The binder covers a patch of a NUDIX hydrolase where one face of a helix lies beside a strand and the loops around them. The patch offers a mixture of hydrophobic surface, exposed backbone and charged side chains. The binder is a 68-residue miniprotein that meets it mainly with two helices.

Target sequence: MNQSAKRIHRREIFKGKIFTVAEDTIQFPDGKQAKWDVLLHSGATAVVPIDDHGKIILVEQYRCVEDGNILEIPAGKVEKGEEPSTCAVRELEEETGYRAKKLIYICSIYSAVGFSDEVIQIYAALGLEEGMQKLDENEYVTVKKYTIKEIIDMIFSGKIKDSKTIAAIFTVKEMIESGKIKIHTK

Starting binder: SDYEDPEADLYTRAYIGYLKMSIKKYKETGDEKVKKRIDSIYPDLFKLAKEDDSQKLYDYLVELRKKQ

Modelled complex:
Amino acid sequence: MNQSAKRIHRREIFKGKIFTVAEDTIQFPDGKQAKWDVLLHSGATAVVPIDDHGKIILVEQYRCVEDGNILEIPAGKVEKGEEPSTCAVRELEEETGYRAKKLIYICSIYSAVGFSDEVIQIYAALGLEEGMQKLDENEYVTVKKYTIKEIIDMIFSGKIKDSKTIAAIFTVKEMIESGKIKIHTK
Amino acid sequence: SDYEDPEADLYTRAYIGYLKMSIKKYKETGDEKVKKRIDSIYPDLFKLAKEDDSQKLYDYLVELRKKQ
């Protein structure tokens, strides 16, 4: 694809604990410029845990932007020096107490490409077995299990609005139907 | 030192990374839950090394355990 514009300058406005606000100066082919606000992130990883019966493990936790609890796939920030795949298995165990015997990359998404550079790399985890949940001090997580159909019903009714969860569930559904992911239900 | 095998599958690379980060965290915190995690990951990786006939993975795990 040809580039229809380019970033020629970036000015950091505010450097917070979890993101940085910056202003990008964009140069267009006609010589005009624009200044756009962006949120800079270090990136995240999410995981779809699938049990031997094809049910999906979700976590329920408080999110301040909702001012309430939401259902989502396990996810967390990639730490310095950590590969996304390591982050996937670490966050899976820490948040849910499950380990996996198989890990499959399924997709990556921008969480909000209009203003954030955060990319969420998403994996499926199979062959779940018990490990040790280890929540952070300010983390209160309930582990819940649903069929894919139940999750899709919740997406259609608006109960689930989390973008990474919606994207991941439909990707996994397609991968199971096409045979790229095999579930050992028997 | 890092385990570099371009033919290692995603699971192997993920759990080696998890093991290494857990060792670092235990060294820094003394958290017994993290110690139990380490003790439970090693057997799974050694079993994988045997099943895959991977002397490279086996030797790496031996050296990593010795440094603890």

All structures and binding effects described here come from computation, and none has been measured.

In the starting model, the binder's first helix lays L10, Y11, A14, Y15 and Y18 against the target's helix (S85, T86, V89, R90, E93) and the nearby stretch from A100 to I104. Its second helix makes mostly polar contacts, including ones with target E94 and R99. Every substitution is in the binder, and each variant is compared with the parent sequence, meaning the best design up to that point.

The first variant is K35L, at a position on the second helix where the lysine has no lasting contact with the target. Predicted affinity is about the same. The leucine makes no lasting contact either, so its added hydrophobicity probably has nothing to work against. The parent sequence is kept.

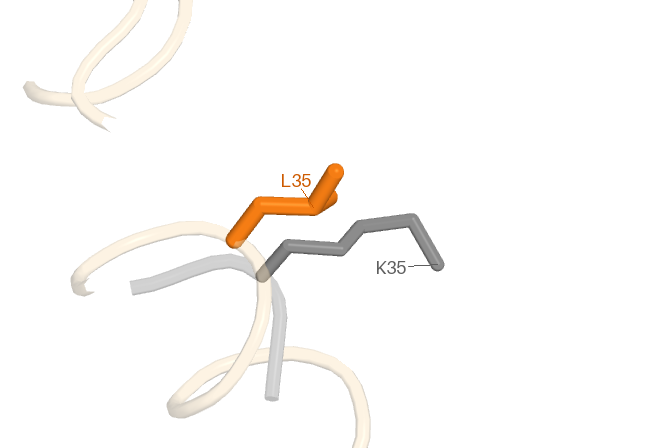
Binder substitution K35L, with the old side chain in gray and the new one in orange; target residues, blue in these close-ups, are too distant to be drawn here. Each close-up shows one of several predicted models, with close polar atoms joined by dashes; some don't hold up in repeat predictions, and the text doesn't count them.

Next, A14S is paired with Y18Q. Binder A14 rests on target S85 and V89 and forms a backbone hydrogen bond to T86, while Y18 lies across V89, R90 and E93 and hydrogen bonds to E93. Predicted binding is much weaker, and the model cannot place the binder reliably. Serine brings a hydroxyl into a close contact, and glutamine gives up a broad aromatic face. Either could be costly, and the pair does not tell us which.

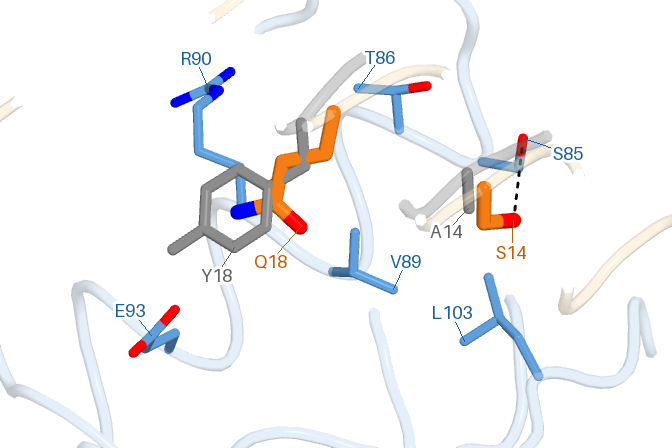
A14S and Y18Q, shown with target S85, T86, V89, R90, E93 and L103.

Another variant combines A14G with K33E. The alanine again starts against target S85, T86 and V89, and binder K33 only grazes target M132 and Q133. This is a poorer predicted binder, with no dependable docked structure. One substitution removes a methyl group and the other reverses a charge at the margin of the interface, but their effects cannot be separated here.

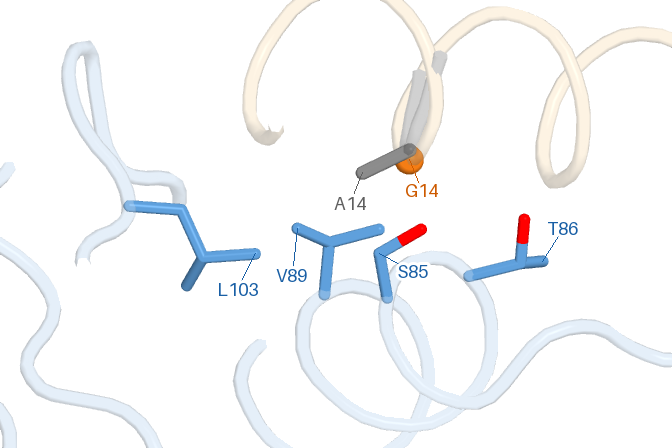
A14G, shown with target S85, T86, V89 and L103.

R13F and Y15H both alter the first helix. Binder R13 just brushes target T86, whereas Y15 leans on V89 and hydrogen bonds to the backbone of A100. Predicted affinity falls, and the binder's position becomes uncertain. Histidine is more polar than tyrosine and may be a poor neighbor for a valine, although the new phenylalanine could also be responsible.

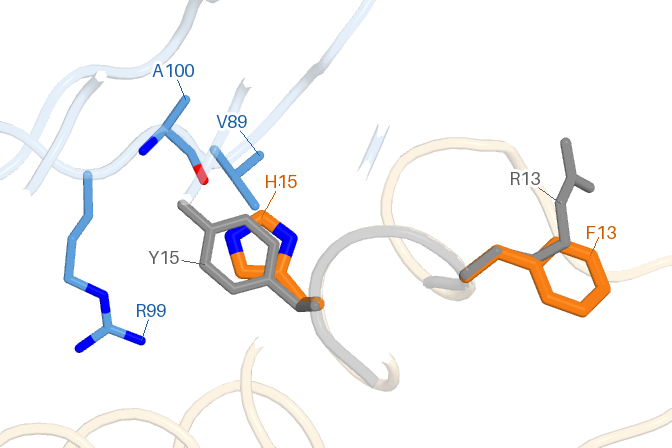
Y15H and R13F, shown with target V89, R99 and A100.

R13L comes with K25Y. Besides the arginine's light touch on target T86, this changes a binder lysine that sits near the like-charged target K134. The predicted effect is neutral, so the parent sequence stays. L13 skims T86 and Y25 skims K134. Removing a possible repulsion brings no evident gain in this pair, perhaps because both positions lie at the rim, where water screens charges.

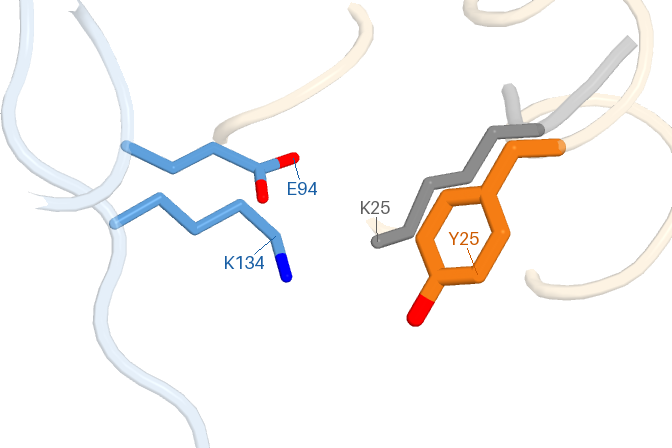
K25Y, shown with target E94 and K134.

The following variant carries L10A and R37Y. Binder L10 nestles among target S85, L103, I104 and Y123, and R37 forms a salt bridge with target E94. Predicted affinity is far lower, and no trustworthy arrangement of the complex emerges. Alanine is too short to fill the leucine's space, and tyrosine cannot pair with a glutamate as arginine does. Both are plausible causes.

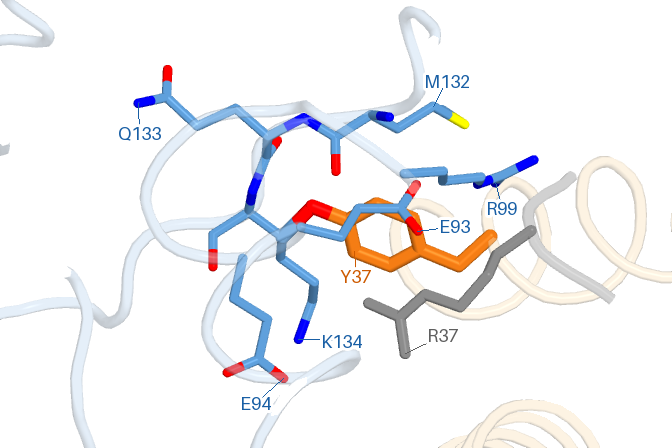
R37Y, shown with target E93, E94, R99, M132, Q133 and K134.

A14G now returns alongside R13K. These positions still hold the alanine that contacts target S85, T86 and V89 and the arginine that grazes T86. Predicted binding is stronger, and the variant becomes the parent sequence. K13 remains marginal, while G14 loses the side-chain packing but keeps the backbone hydrogen bond to T86. Elsewhere, binder D9 gains packing on target K102 and a hydrogen bond to the backbone of L103, and binder Y11 reaches V89. In exchange, binder L10 leaves target I104, and binder Y15 and Y18 lose their hydrogen bonds to A100 and E93, respectively.

Removing the methyl group may let the helix settle differently against the target. Yet A14G with K33E lowered predicted affinity, so the accompanying substitution matters, and glycine alone cannot take the credit.

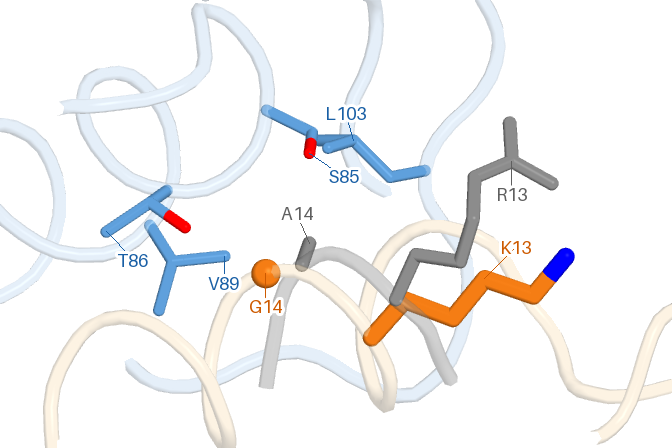
A14G and R13K, shown with target S85, T86, V89 and L103.

On this new parent, D9F is combined with M21H. Binder D9, in the loop before the first helix, has the contacts with target K102 and L103 just described, and M21 rests on target E82. Predicted affinity is lower. The binder shifts, with F9 making no stable contact and H21 hydrogen bonding to target E79 and packing on R90. Binder E7 picks up target K102 and I104, and binder K13 pairs with target E83. However, the second helix loses its packing from D44 onto target R99, as well as the salt bridges from binder K47 to target E129 and from binder E51 to target K101. The new contacts apparently fail to repay those losses.

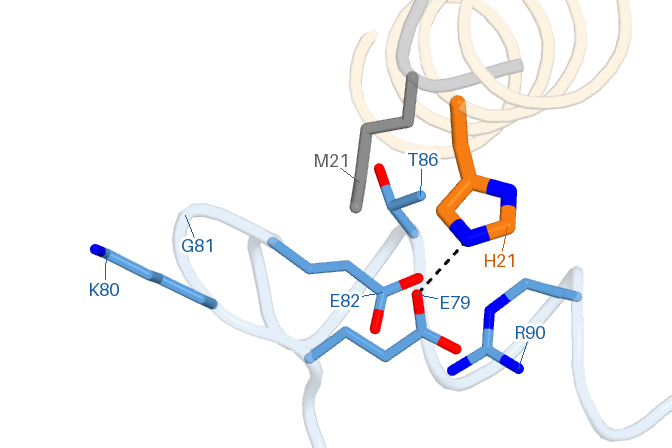
M21H, shown with target E79, E82, T86 and R90 among its neighbors.

D44S is tested alone. In this parent, binder D44 packs against target R99 and forms a salt bridge with it, while also lying near the like-charged target E93. The predicted effect is negative, and the aspartate stays. Serine still hydrogen bonds to R99, but the charge pairing and packing are gone. In this setting, those seem to be worth more than relief from the nearby glutamate.

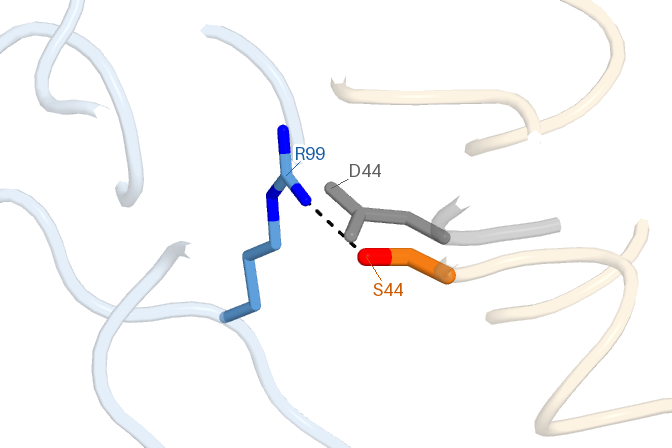
D44S, shown with target R99.

K47R changes the binder lysine that forms a salt bridge with target E129. Predicted binding is essentially unchanged, and the lysine is retained. Arginine makes the same bridge, which suggests that either long, positive side chain can serve here.

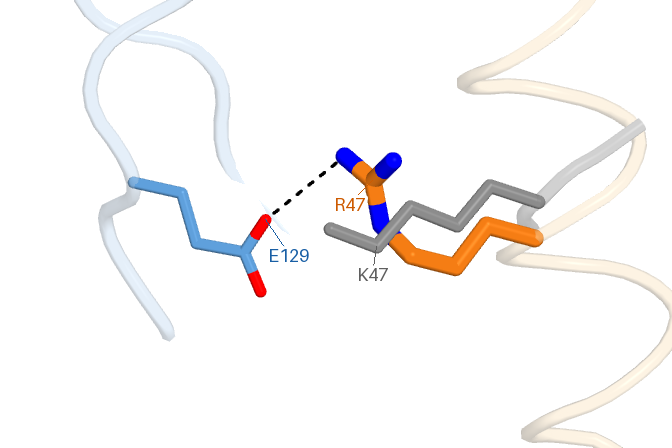
K47R, shown with target E129.

Y11R and G17W are made together. Binder Y11 contacts target V89 and the run from R99 to L103, and hydrogen bonds to the backbone of A100. Binder G17 lies just within reach of target T86. The result is a much poorer predicted binder that the model cannot dock with confidence. Arginine would put a charge where an aromatic ring fits among largely hydrophobic groups, and tryptophan would add great bulk beside the target's helix. Either might disrupt the fit.

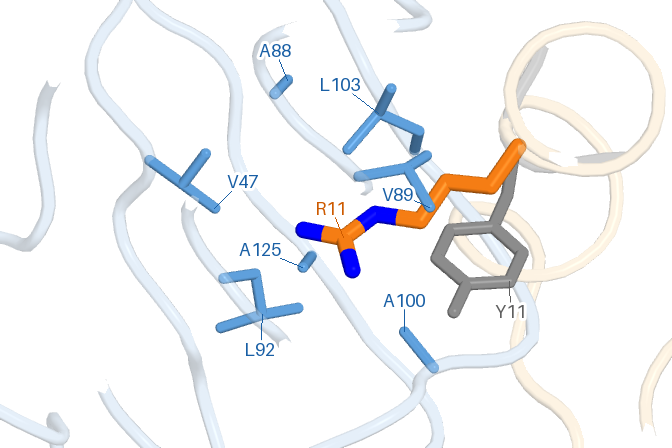
Y11R, with the variant laid onto the parent's pose, shown with target V47, A88, V89, L92, A100, L103 and A125.

D9S and L10F change adjacent residues. Binder D9 touches target K102 and the backbone of L103, and L10 sits against target S85, L103 and Y123. Predicted affinity falls sharply, leaving the binding geometry unresolved. Serine may not reach the backbone as aspartate does, and the rigid phenyl ring may not fit the leucine's space. Both variants that replace L10 have far weaker predicted binding, though each carries a second substitution.

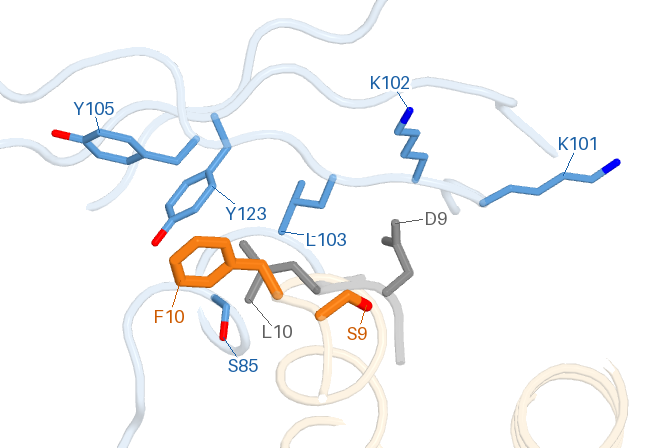
L10F and D9S, shown with target S85, K101, K102, L103, Y105 and Y123.

Y15L is paired with D53N. In the current parent, binder Y15 lies on target V89 and hydrogen bonds to E93, while D53 sits in a loop with no persistent target contact. Predicted affinity rises, and both substitutions are carried forward. L15 keeps the contact with V89 without the hydrogen bond, and N53 stays off the interface. Binder L10 no longer packs on target S85, nor D44 on target R99, and binder K47 comes near the like-charged target K101.

These contacts do not readily explain the gain. Leucine may suit the valine better than tyrosine or the histidine tried earlier, but removing the negative charge at position 53 could also contribute.

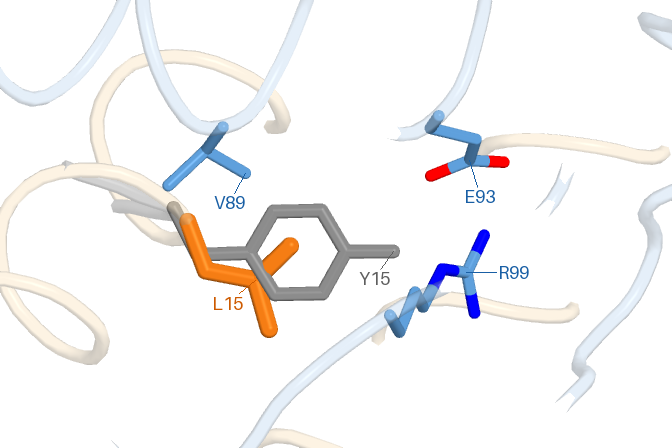
Y15L, shown with target V89, E93 and R99.

E51K reverses the charge of the binder glutamate that pairs with target K101. Predicted binding is far weaker. The new lysine hardly touches K101, and binder K47 both moves away from K101 and loses its salt bridge to target E129. As a lone substitution, this is good evidence about position 51: turning attraction into repulsion probably dislodges this part of the second helix.

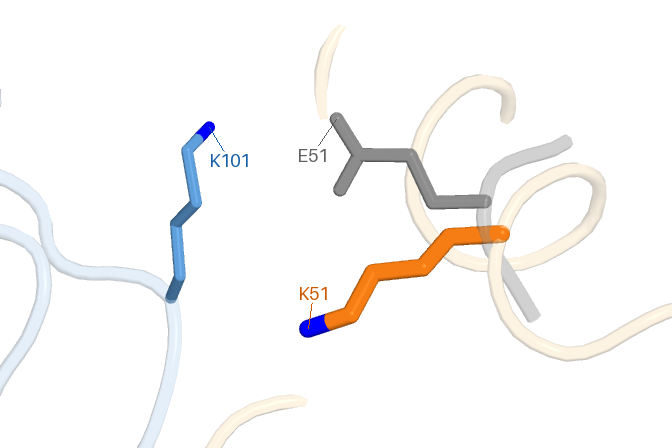
E51K, shown with target K101.

D44S is then tried on the parent that carries L15 and N53. Here binder D44 still forms a salt bridge with target R99 but no longer packs against it. This time predicted affinity is higher, and the serine is kept. As before, S44 hydrogen bonds to R99. One possible reading is that the aspartate had less to offer once its packing was lost, so a small neutral partner became preferable. The same substitution has opposite predicted effects in two closely related parents, which shows why a substitution can be worth retesting after its surroundings change.

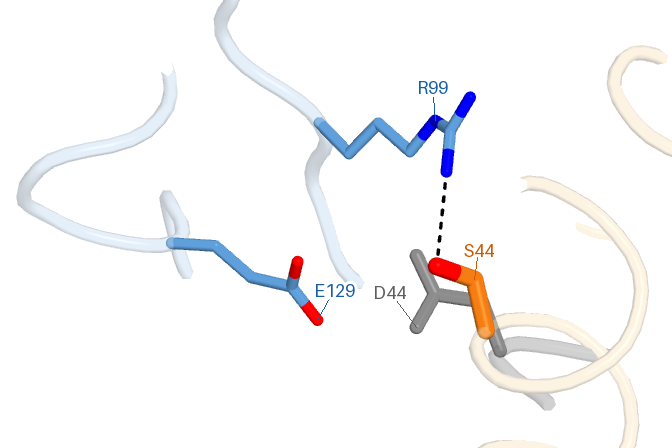
D44S, shown with target R99 and E129.

That variant is the best design overall. It carries R13K, A14G, Y15L, D44S and D53N, its interface is modelled with confidence, and its predicted binding is far stronger than that of the starting binder.

Final binder: SDYEDPEADLYTKGLIGYLKMSIKKYKETGDEKVKKRIDSIYPSLFKLAKEDNSQKLYDYLVELRKKQ

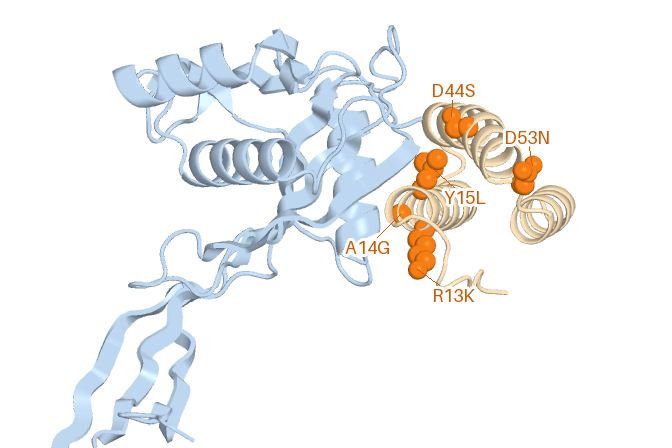
The whole final complex, with the target in pale blue, the binder in pale orange and the side chains that differ from the start as orange spheres.

Against this target, the predictions favor a first helix that fits closely over V89 and L103. Binder Y11 provides the broadest contact and a hydrogen bond to the backbone of target A100. It is supported by leucines at 10 and 15 on target L103 and V89, Y18 on target R90 and E93, and M21 on target E82. Binder D9 engages the backbone of target L103, and glycine at 14, accompanied by K13, holds a backbone hydrogen bond to target T86. Most of these preferences rest on paired substitutions or modelled contacts, so they are provisional.

On the second helix, the predictions favor a negative side chain at 51 facing target K101, with binder L48 packed on the same lysine, and lysine or arginine at 47 facing target E129. Serines at 40 and 44 hydrogen bond to target R99, although the choice at 44 depends on the rest of the sequence. The clearest thing to avoid is a positive charge at 51. Resizing L10, replacing the rings at 11 and 18 with polar side chains and adding bulk at 17 also look risky, while the hydrophobic substitutions tried at 13, 25 and 35 bring no predicted gain.